# A helical minibinder on the loop surface of a gamma carbonic anhydrase family protein

The binder covers a surface made mostly of loops, with a stretch of strand at one side, on a gamma carbonic anhydrase family protein from Bdellovibrionales. Leucine, isoleucine, phenylalanine and proline residues lie here alongside acidic and basic ones. All structures and binding effects described below are computed, and none has been measured.

Target sequence: MILRTVRGKTPQIDPSCFIAENAVLVGDLVLGRRSSVWYNVTLRADVASIRIGDESNIQDGTVVHGTFEKYATTIGHRVTVGHMVMLHGCRIGDGCLIGMGSVIMDGALVGENSLVGAGSLITEGKIFPPRSLILGRPARRVRELNEGELRGLEESADHYLLYSSWYRPVTAEPPT

Starting binder sequence: GMSPEEKFKEYLEYLKEYFKQLKAQGNIEEAKEQFEFFLEYVKKHLSKESVEELIELFRKFFV

The two are predicted to dock like this:
């Protein structure tokens, strides 16, 4: 990993995390237990903090940033952030899945256990309640998720715990 | 972890900020849409007290 201290803040990464060799981790960043950061990800907490919960996965090519003195970025527990996502100054509730290629802008909130469809644009300040299906450019709430879709969100987080385990030494104890 | 009712208190703070912005912009249609999305969720999953809180918040800014 590329690890950088900025403005006296060094990324705090739980030892149980998987971090890809070319991931870039900068500044006032906290990454919770058993979370994973995949290839070509940039987490740049130089001008605003980044907080990522436990058992969350940040997939390949995703960029996370915020706005100086106004918008930090928070990502909850058991969140899947798909490939090539742009998260800038937003809040992602626990258990969400952010579809690949999505953009989520400053001040936006995605309520817990929501699904953002691939390629969606969530514009500044937009707020979605929990359990939402969110699609489009600009994104709109389509409906509440059904039980099968909610299970799919949980399965995604579980899958990334499994996938990241393949990258750990074979003598390591399983995550608890 | 926070209960759904406790998390809803946080969501109300986000809504309050968004409603301030929308009121300043004169964008009542977006405010109505946000209100309806949250009302649907709150009626289905949360208490009558939370429904009343949401209604009072919307009324404060747009009624």

The binder has 63 residues and meets the target with helices 1 and 2. Each round applies one mutation to the best design so far and is compared with that design. A mutation is carried forward only if it comes out ahead.

## The target's loops and charged rim

Round 1 changes binder Tyr14 to Phe in helix 1, and the mutation is predicted to be harmless. Either ring rests against target Arg91, Leu109 and Ile127, which suggests that the hydroxyl adds little. With nothing gained, Tyr14 stays.

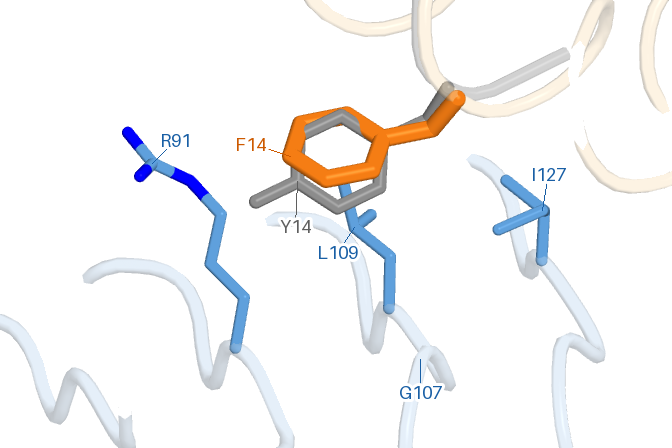
Binder Tyr14 (gray) to Phe (orange), with target Arg91, Gly107, Leu109 and Ile127 in blue. Throughout, dashed lines are the polar contacts of just the one model drawn; the text counts only contacts that most of the models share.

In round 2, binder Tyr11 to Val, also in helix 1, lowers predicted affinity. Tyrosine lies against target Leu109, Gly111 and Pro130 and hydrogen bonds to the backbone of Glu112. Valine keeps only the Leu109 contact, apparently being too short to span these loops.

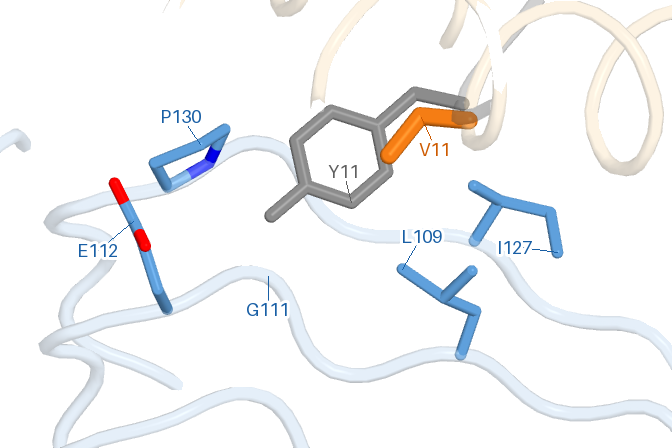
Binder Tyr11 to Val, with target Leu109, Gly111, Glu112 and Pro130.

Round 3 takes binder Gln34 to Asp in helix 2, and predicted affinity is about the same. A hydrogen bond to the backbone of target Ile127 gives way to a salt bridge with target Lys126, while binder Glu33 loses its bridge to target Arg140. The gain and losses may cancel, and Gln34 stays.

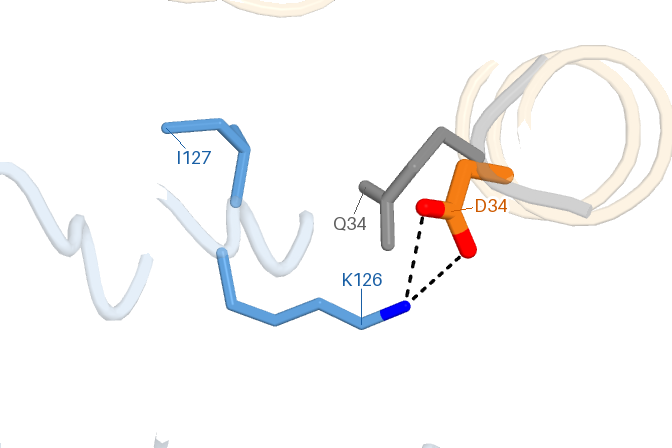
Binder Gln34 to Asp, with target Lys126 and Ile127.

Binder Lys7 to Tyr, in helix 1, comes out behind in the prediction for round 4. Lysine pairs with the negative charges of target Asp94 and Glu112. Tyrosine hydrogen bonds to Asp94 and still touches Glu112, but it forms no salt bridge, and binder Tyr11 loses its bond to the Glu112 backbone. A positive charge seems to suit this acidic spot better.

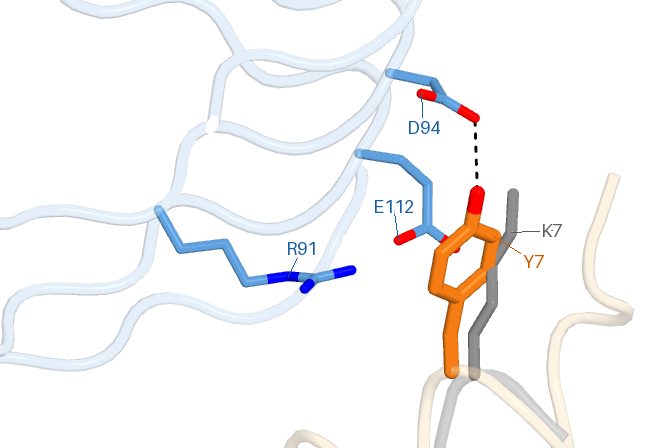
Binder Lys7 to Tyr, with target Arg91, Asp94 and Glu112.

Round 5, binder Lys44 to Arg in helix 2, comes out level in the prediction. Both side chains lie along target Glu144 and form a salt bridge with it, so either long, positive residue appears to serve. The starting design remains the best so far.

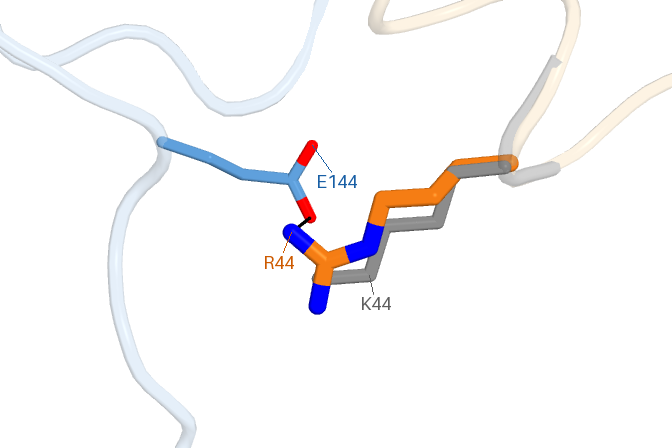
Binder Lys44 to Arg, with target Glu144.

## Helix 2 along the target's prolines and strand

In round 6, binder Tyr41 to Arg is predicted to destabilize the complex severely. The tyrosine ring covers target Pro129 and Pro130, a common pairing because proline rings sit well on aromatic faces. Losing that face may be the cause, but the variant has no reliable modelled placement from which to read the arginine's contacts.

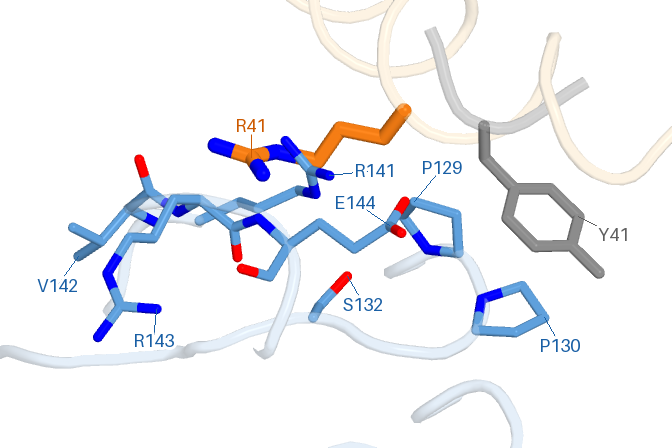
Binder Tyr41 to Arg, overlaid on the earlier design's pose, with target Pro129, Pro130, Arg141 and Glu144.

Predicted affinity falls with binder Glu40 to Asn in round 7. Glutamate forms a salt bridge with Arg141 on the target's strand, whereas the shorter, neutral asparagine finds no lasting partner. The missing charge pair probably accounts for the drop.

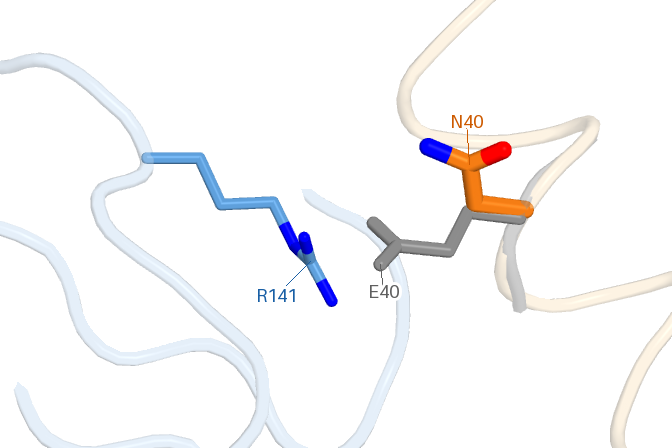
Binder Glu40 to Asn, with target Arg141.

Round 8 changes binder Phe38 to Tyr, which is predicted to be harmful. The ring still sits against target Ile127, Phe128 and Pro129 and adds a hydrogen bond to the Phe128 backbone, but binder Phe37 loses touch with Pro129. Accommodating a hydroxyl among these nonpolar residues may cost more than the bond returns.

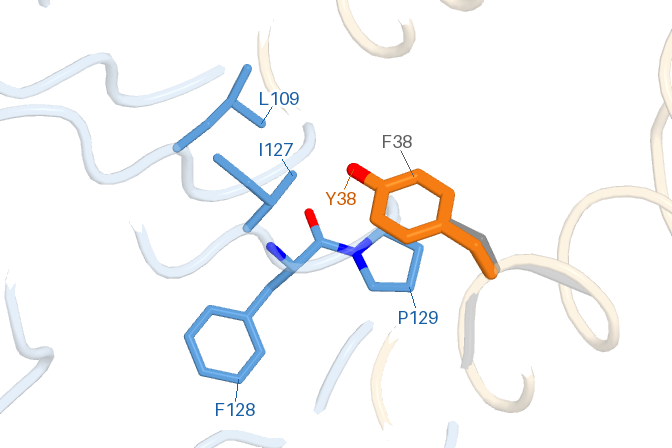
Binder Phe38 to Tyr, with target Leu109, Ile127, Phe128 and Pro129.

## Around target Arg91 and Ile127

In round 9, binder Glu10 to Asp in helix 1 leaves predicted affinity essentially unchanged. Aspartate preserves the salt bridge to target Arg91 and also nestles against that residue, so the shorter acid seems to have enough reach. No mutation has yet been carried forward.

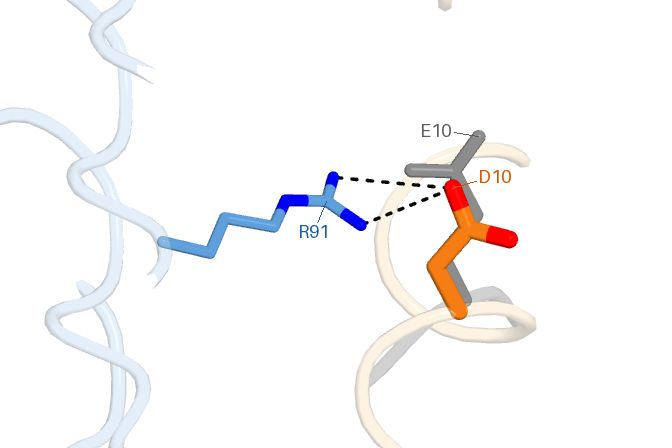
Binder Glu10 to Asp, with target Arg91.

Round 10 changes binder Leu15 to Ile in helix 1, and predicted affinity rises. Leucine has no persistent contact with the target, while isoleucine, which branches closer to the backbone, meets target Ile127. Binder Gln21 gains a hydrogen bond to the backbone of target Glu124, and binder Gln34 trades its hydrogen bond to Ile127 for packing against it. Binder Tyr14 loses contact with Ile127, and binder Lys7 loses its bridge to target Glu112. The new nonpolar contact plausibly tips this mixed exchange, and Ile15 is carried forward.

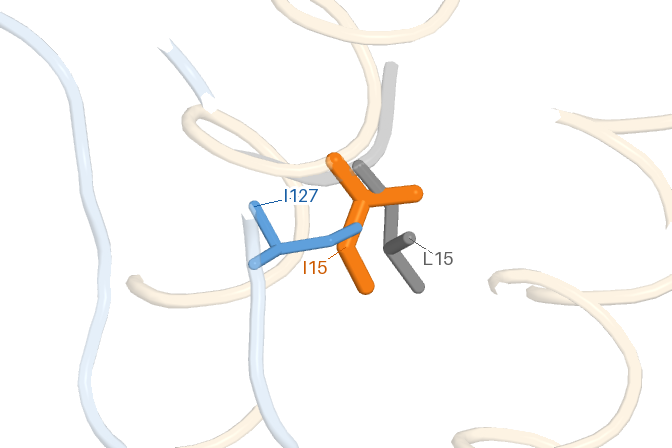
Binder Leu15 to Ile, with target Ile127.

Binder Gln34 to Ile, in round 11, is predicted to stabilize the complex. Both residues touch target Ile127, but a hydrocarbon side chain is likely a better match for it than a polar amide. Elsewhere, binder Tyr14 reaches target Gly107, and binder Tyr41 leaves target Pro129 and hydrogen bonds to target Glu112. Binder Glu40 also comes near the like charge of target Glu144. Ile34 joins Ile15 in the best design so far.

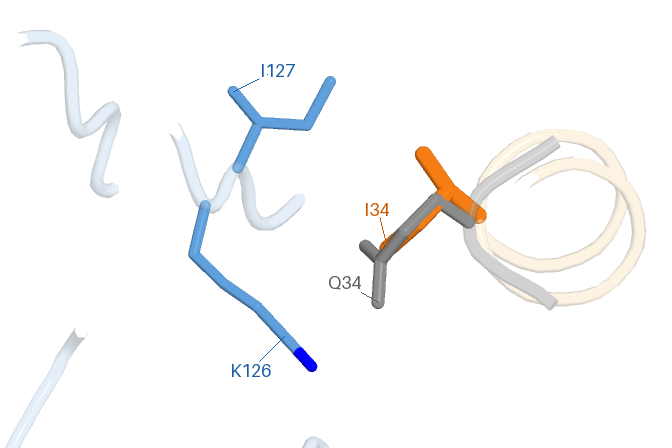
Binder Gln34 to Ile, with target Lys126 and Ile127.

Round 12 takes binder Phe38 to Ala, and predicted affinity falls sharply. A methyl group can hardly replace a ring that spans target Ile127, Phe128 and Pro129, although the variant's position is too uncertain to assign contacts. Together with round 8, this suggests that the site needs bulk without a polar tip.

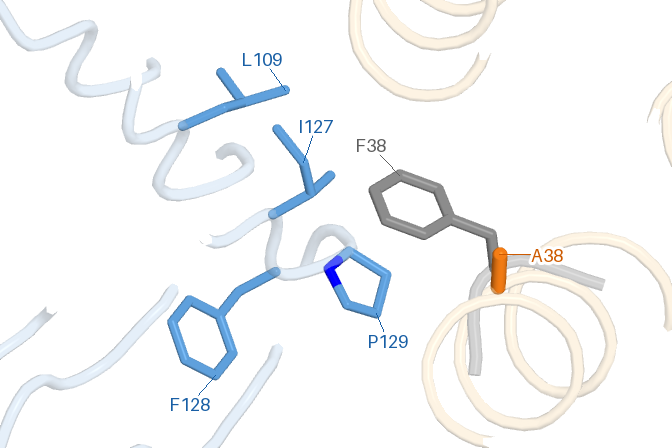
Binder Phe38 to Ala, with target Leu109, Ile127, Phe128 and Pro129.

With binder Tyr14 to Ala in round 13, predicted affinity is lower. Tyrosine lies against target Arg91, Gly107 and Leu109, while alanine only grazes Arg91, Leu109 and Ile127. Binder Tyr11 and Tyr41 lose hydrogen bonds to target Glu112, though binder Lys7 regains its bridge there. Since phenylalanine is tolerated in round 1, the ring appears to be what matters.

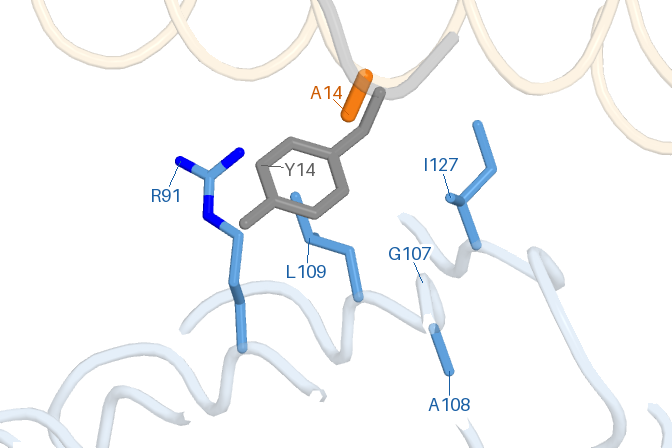
Binder Tyr14 to Ala, with target Arg91, Gly107, Leu109 and Ile127.

Round 14, binder Glu10 to Asn, comes out behind in the prediction. The salt bridge to target Arg91 disappears, and asparagine holds no regular contact. Other changes run both ways: target Glu112, for example, loses a hydrogen bond with binder Tyr11 but regains a bridge with binder Lys7. The similarly sized aspartate is tolerated in round 9, so the lost charge is the likely cause.

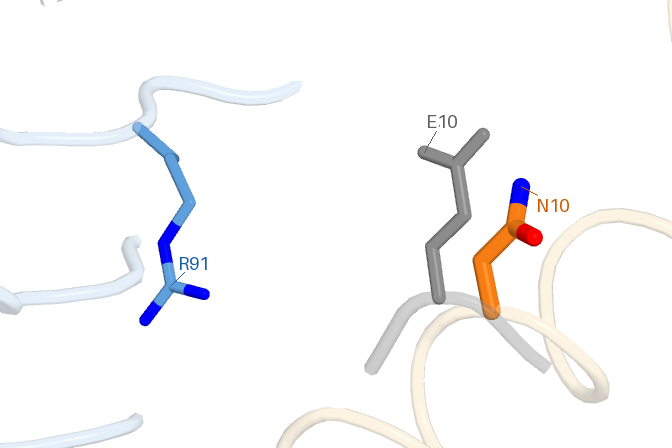
Binder Glu10 to Asn, with target Arg91.

In round 15, binder Ile15 to Arg is predicted to be very harmful. Isoleucine gives target Ile127 a nonpolar neighbor, and a long, charged side chain is probably hard to fit in its place. The prediction settles on no dependable arrangement for this variant, and Ile15 stays.

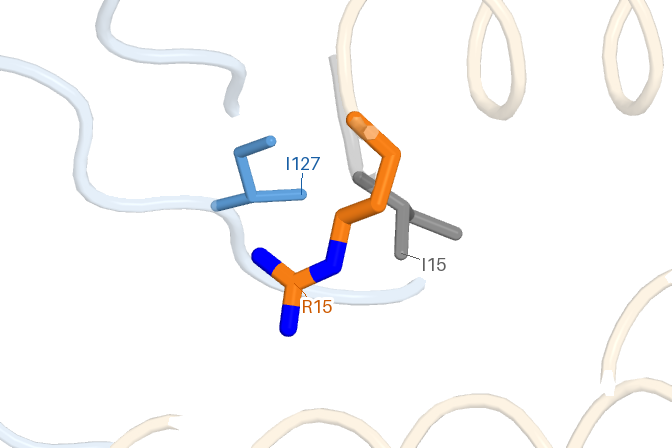
Binder Ile15 to Arg, with target Ile127.

## Beside target Pro129 and Pro130

Round 16 changes binder Tyr11 to Lys, and predicted affinity is far lower. Tyrosine contacts target Leu109, Gly111 and Pro130 and hydrogen bonds to both the backbone and side chain of Glu112. Lysine could in principle pair with that glutamate, but the variant cannot be placed with confidence. As with valine, the absence of a broad ring is a plausible cause.

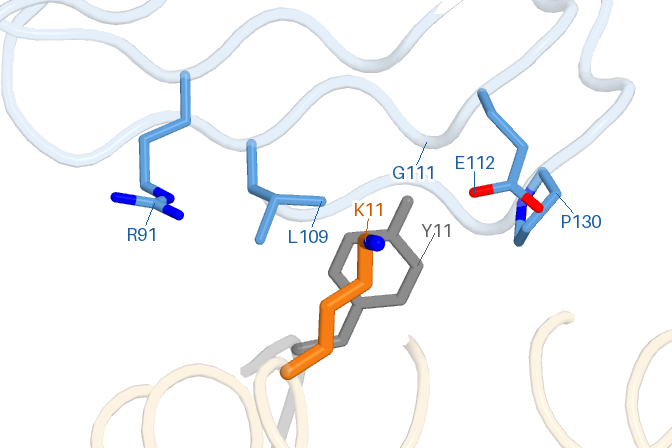
Binder Tyr11 to Lys, with target Leu109, Gly111, Glu112 and Pro130.

Round 17 changes binder Phe37 to Asn in helix 2, and predicted affinity is higher. Asparagine touches target Pro129 and Arg141, as phenylalanine does, so its own contacts do not explain the gain. The smaller residue may let its neighbors settle: binder Tyr41 returns to target Pro129, binder Tyr14 moves from target Gly107 back to Ile127, and binder Glu33 gains a bridge to target Lys126. Binder Glu40 also escapes the like charge of target Glu144, although Tyr41 gives up its bond to target Glu112. Asn37 is carried forward.

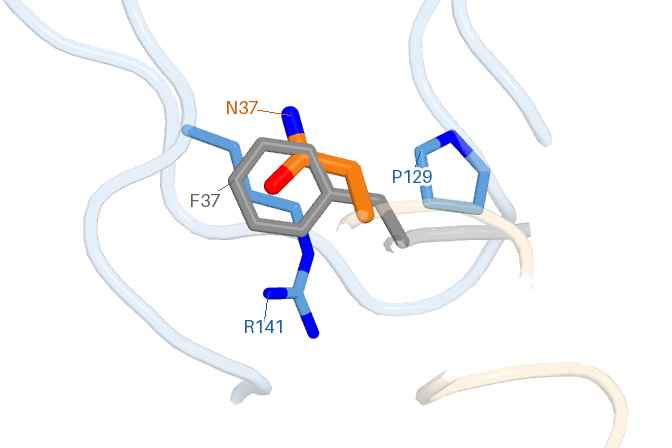
Binder Phe37 to Asn, with target Pro129 and Arg141.

## The whole interface

The best design overall combines Leu15 to Ile, Gln34 to Ile and Phe37 to Asn. It comes out far ahead of the starting design in the prediction, and its interface is modelled with confidence.

Final binder sequence: GMSPEEKFKEYLEYIKEYFKQLKAQGNIEEAKEIFENFLEYVKKHLSKESVEELIELFRKFFV

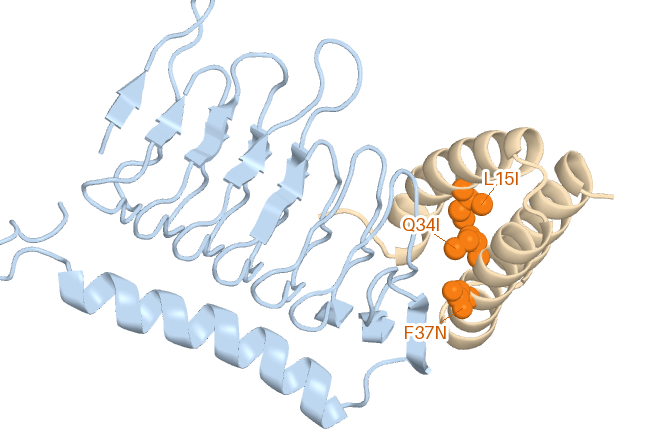
The final complex, with the target in pale blue, the binder in pale orange and the side chains that differ from the start as orange spheres.

The predictions favor a binder that covers target Leu109 and the stretch from Ile127 to Pro130 with rings and branched nonpolar side chains. On the binder, that means tyrosine at 11 and 41, phenylalanine at 38, either ring at 14, and isoleucine at 15 and 34 against target Ile127. At binder position 37, the smaller, polar asparagine is preferred to phenylalanine.

Around this core, the predictions favor complementary charges: lysine at binder position 7 for target Asp94, either acid at 10 for target Arg91, and glutamate at 40 for target Arg141. Lysine and arginine serve about equally at 44, opposite target Glu144. The changes to avoid, by these predictions, are neutralizing binder positions 7, 10 or 40, replacing the rings at 11, 14 or 38 with small side chains, adding a hydroxyl at 38, and placing a positive charge at 11, 15 or 41.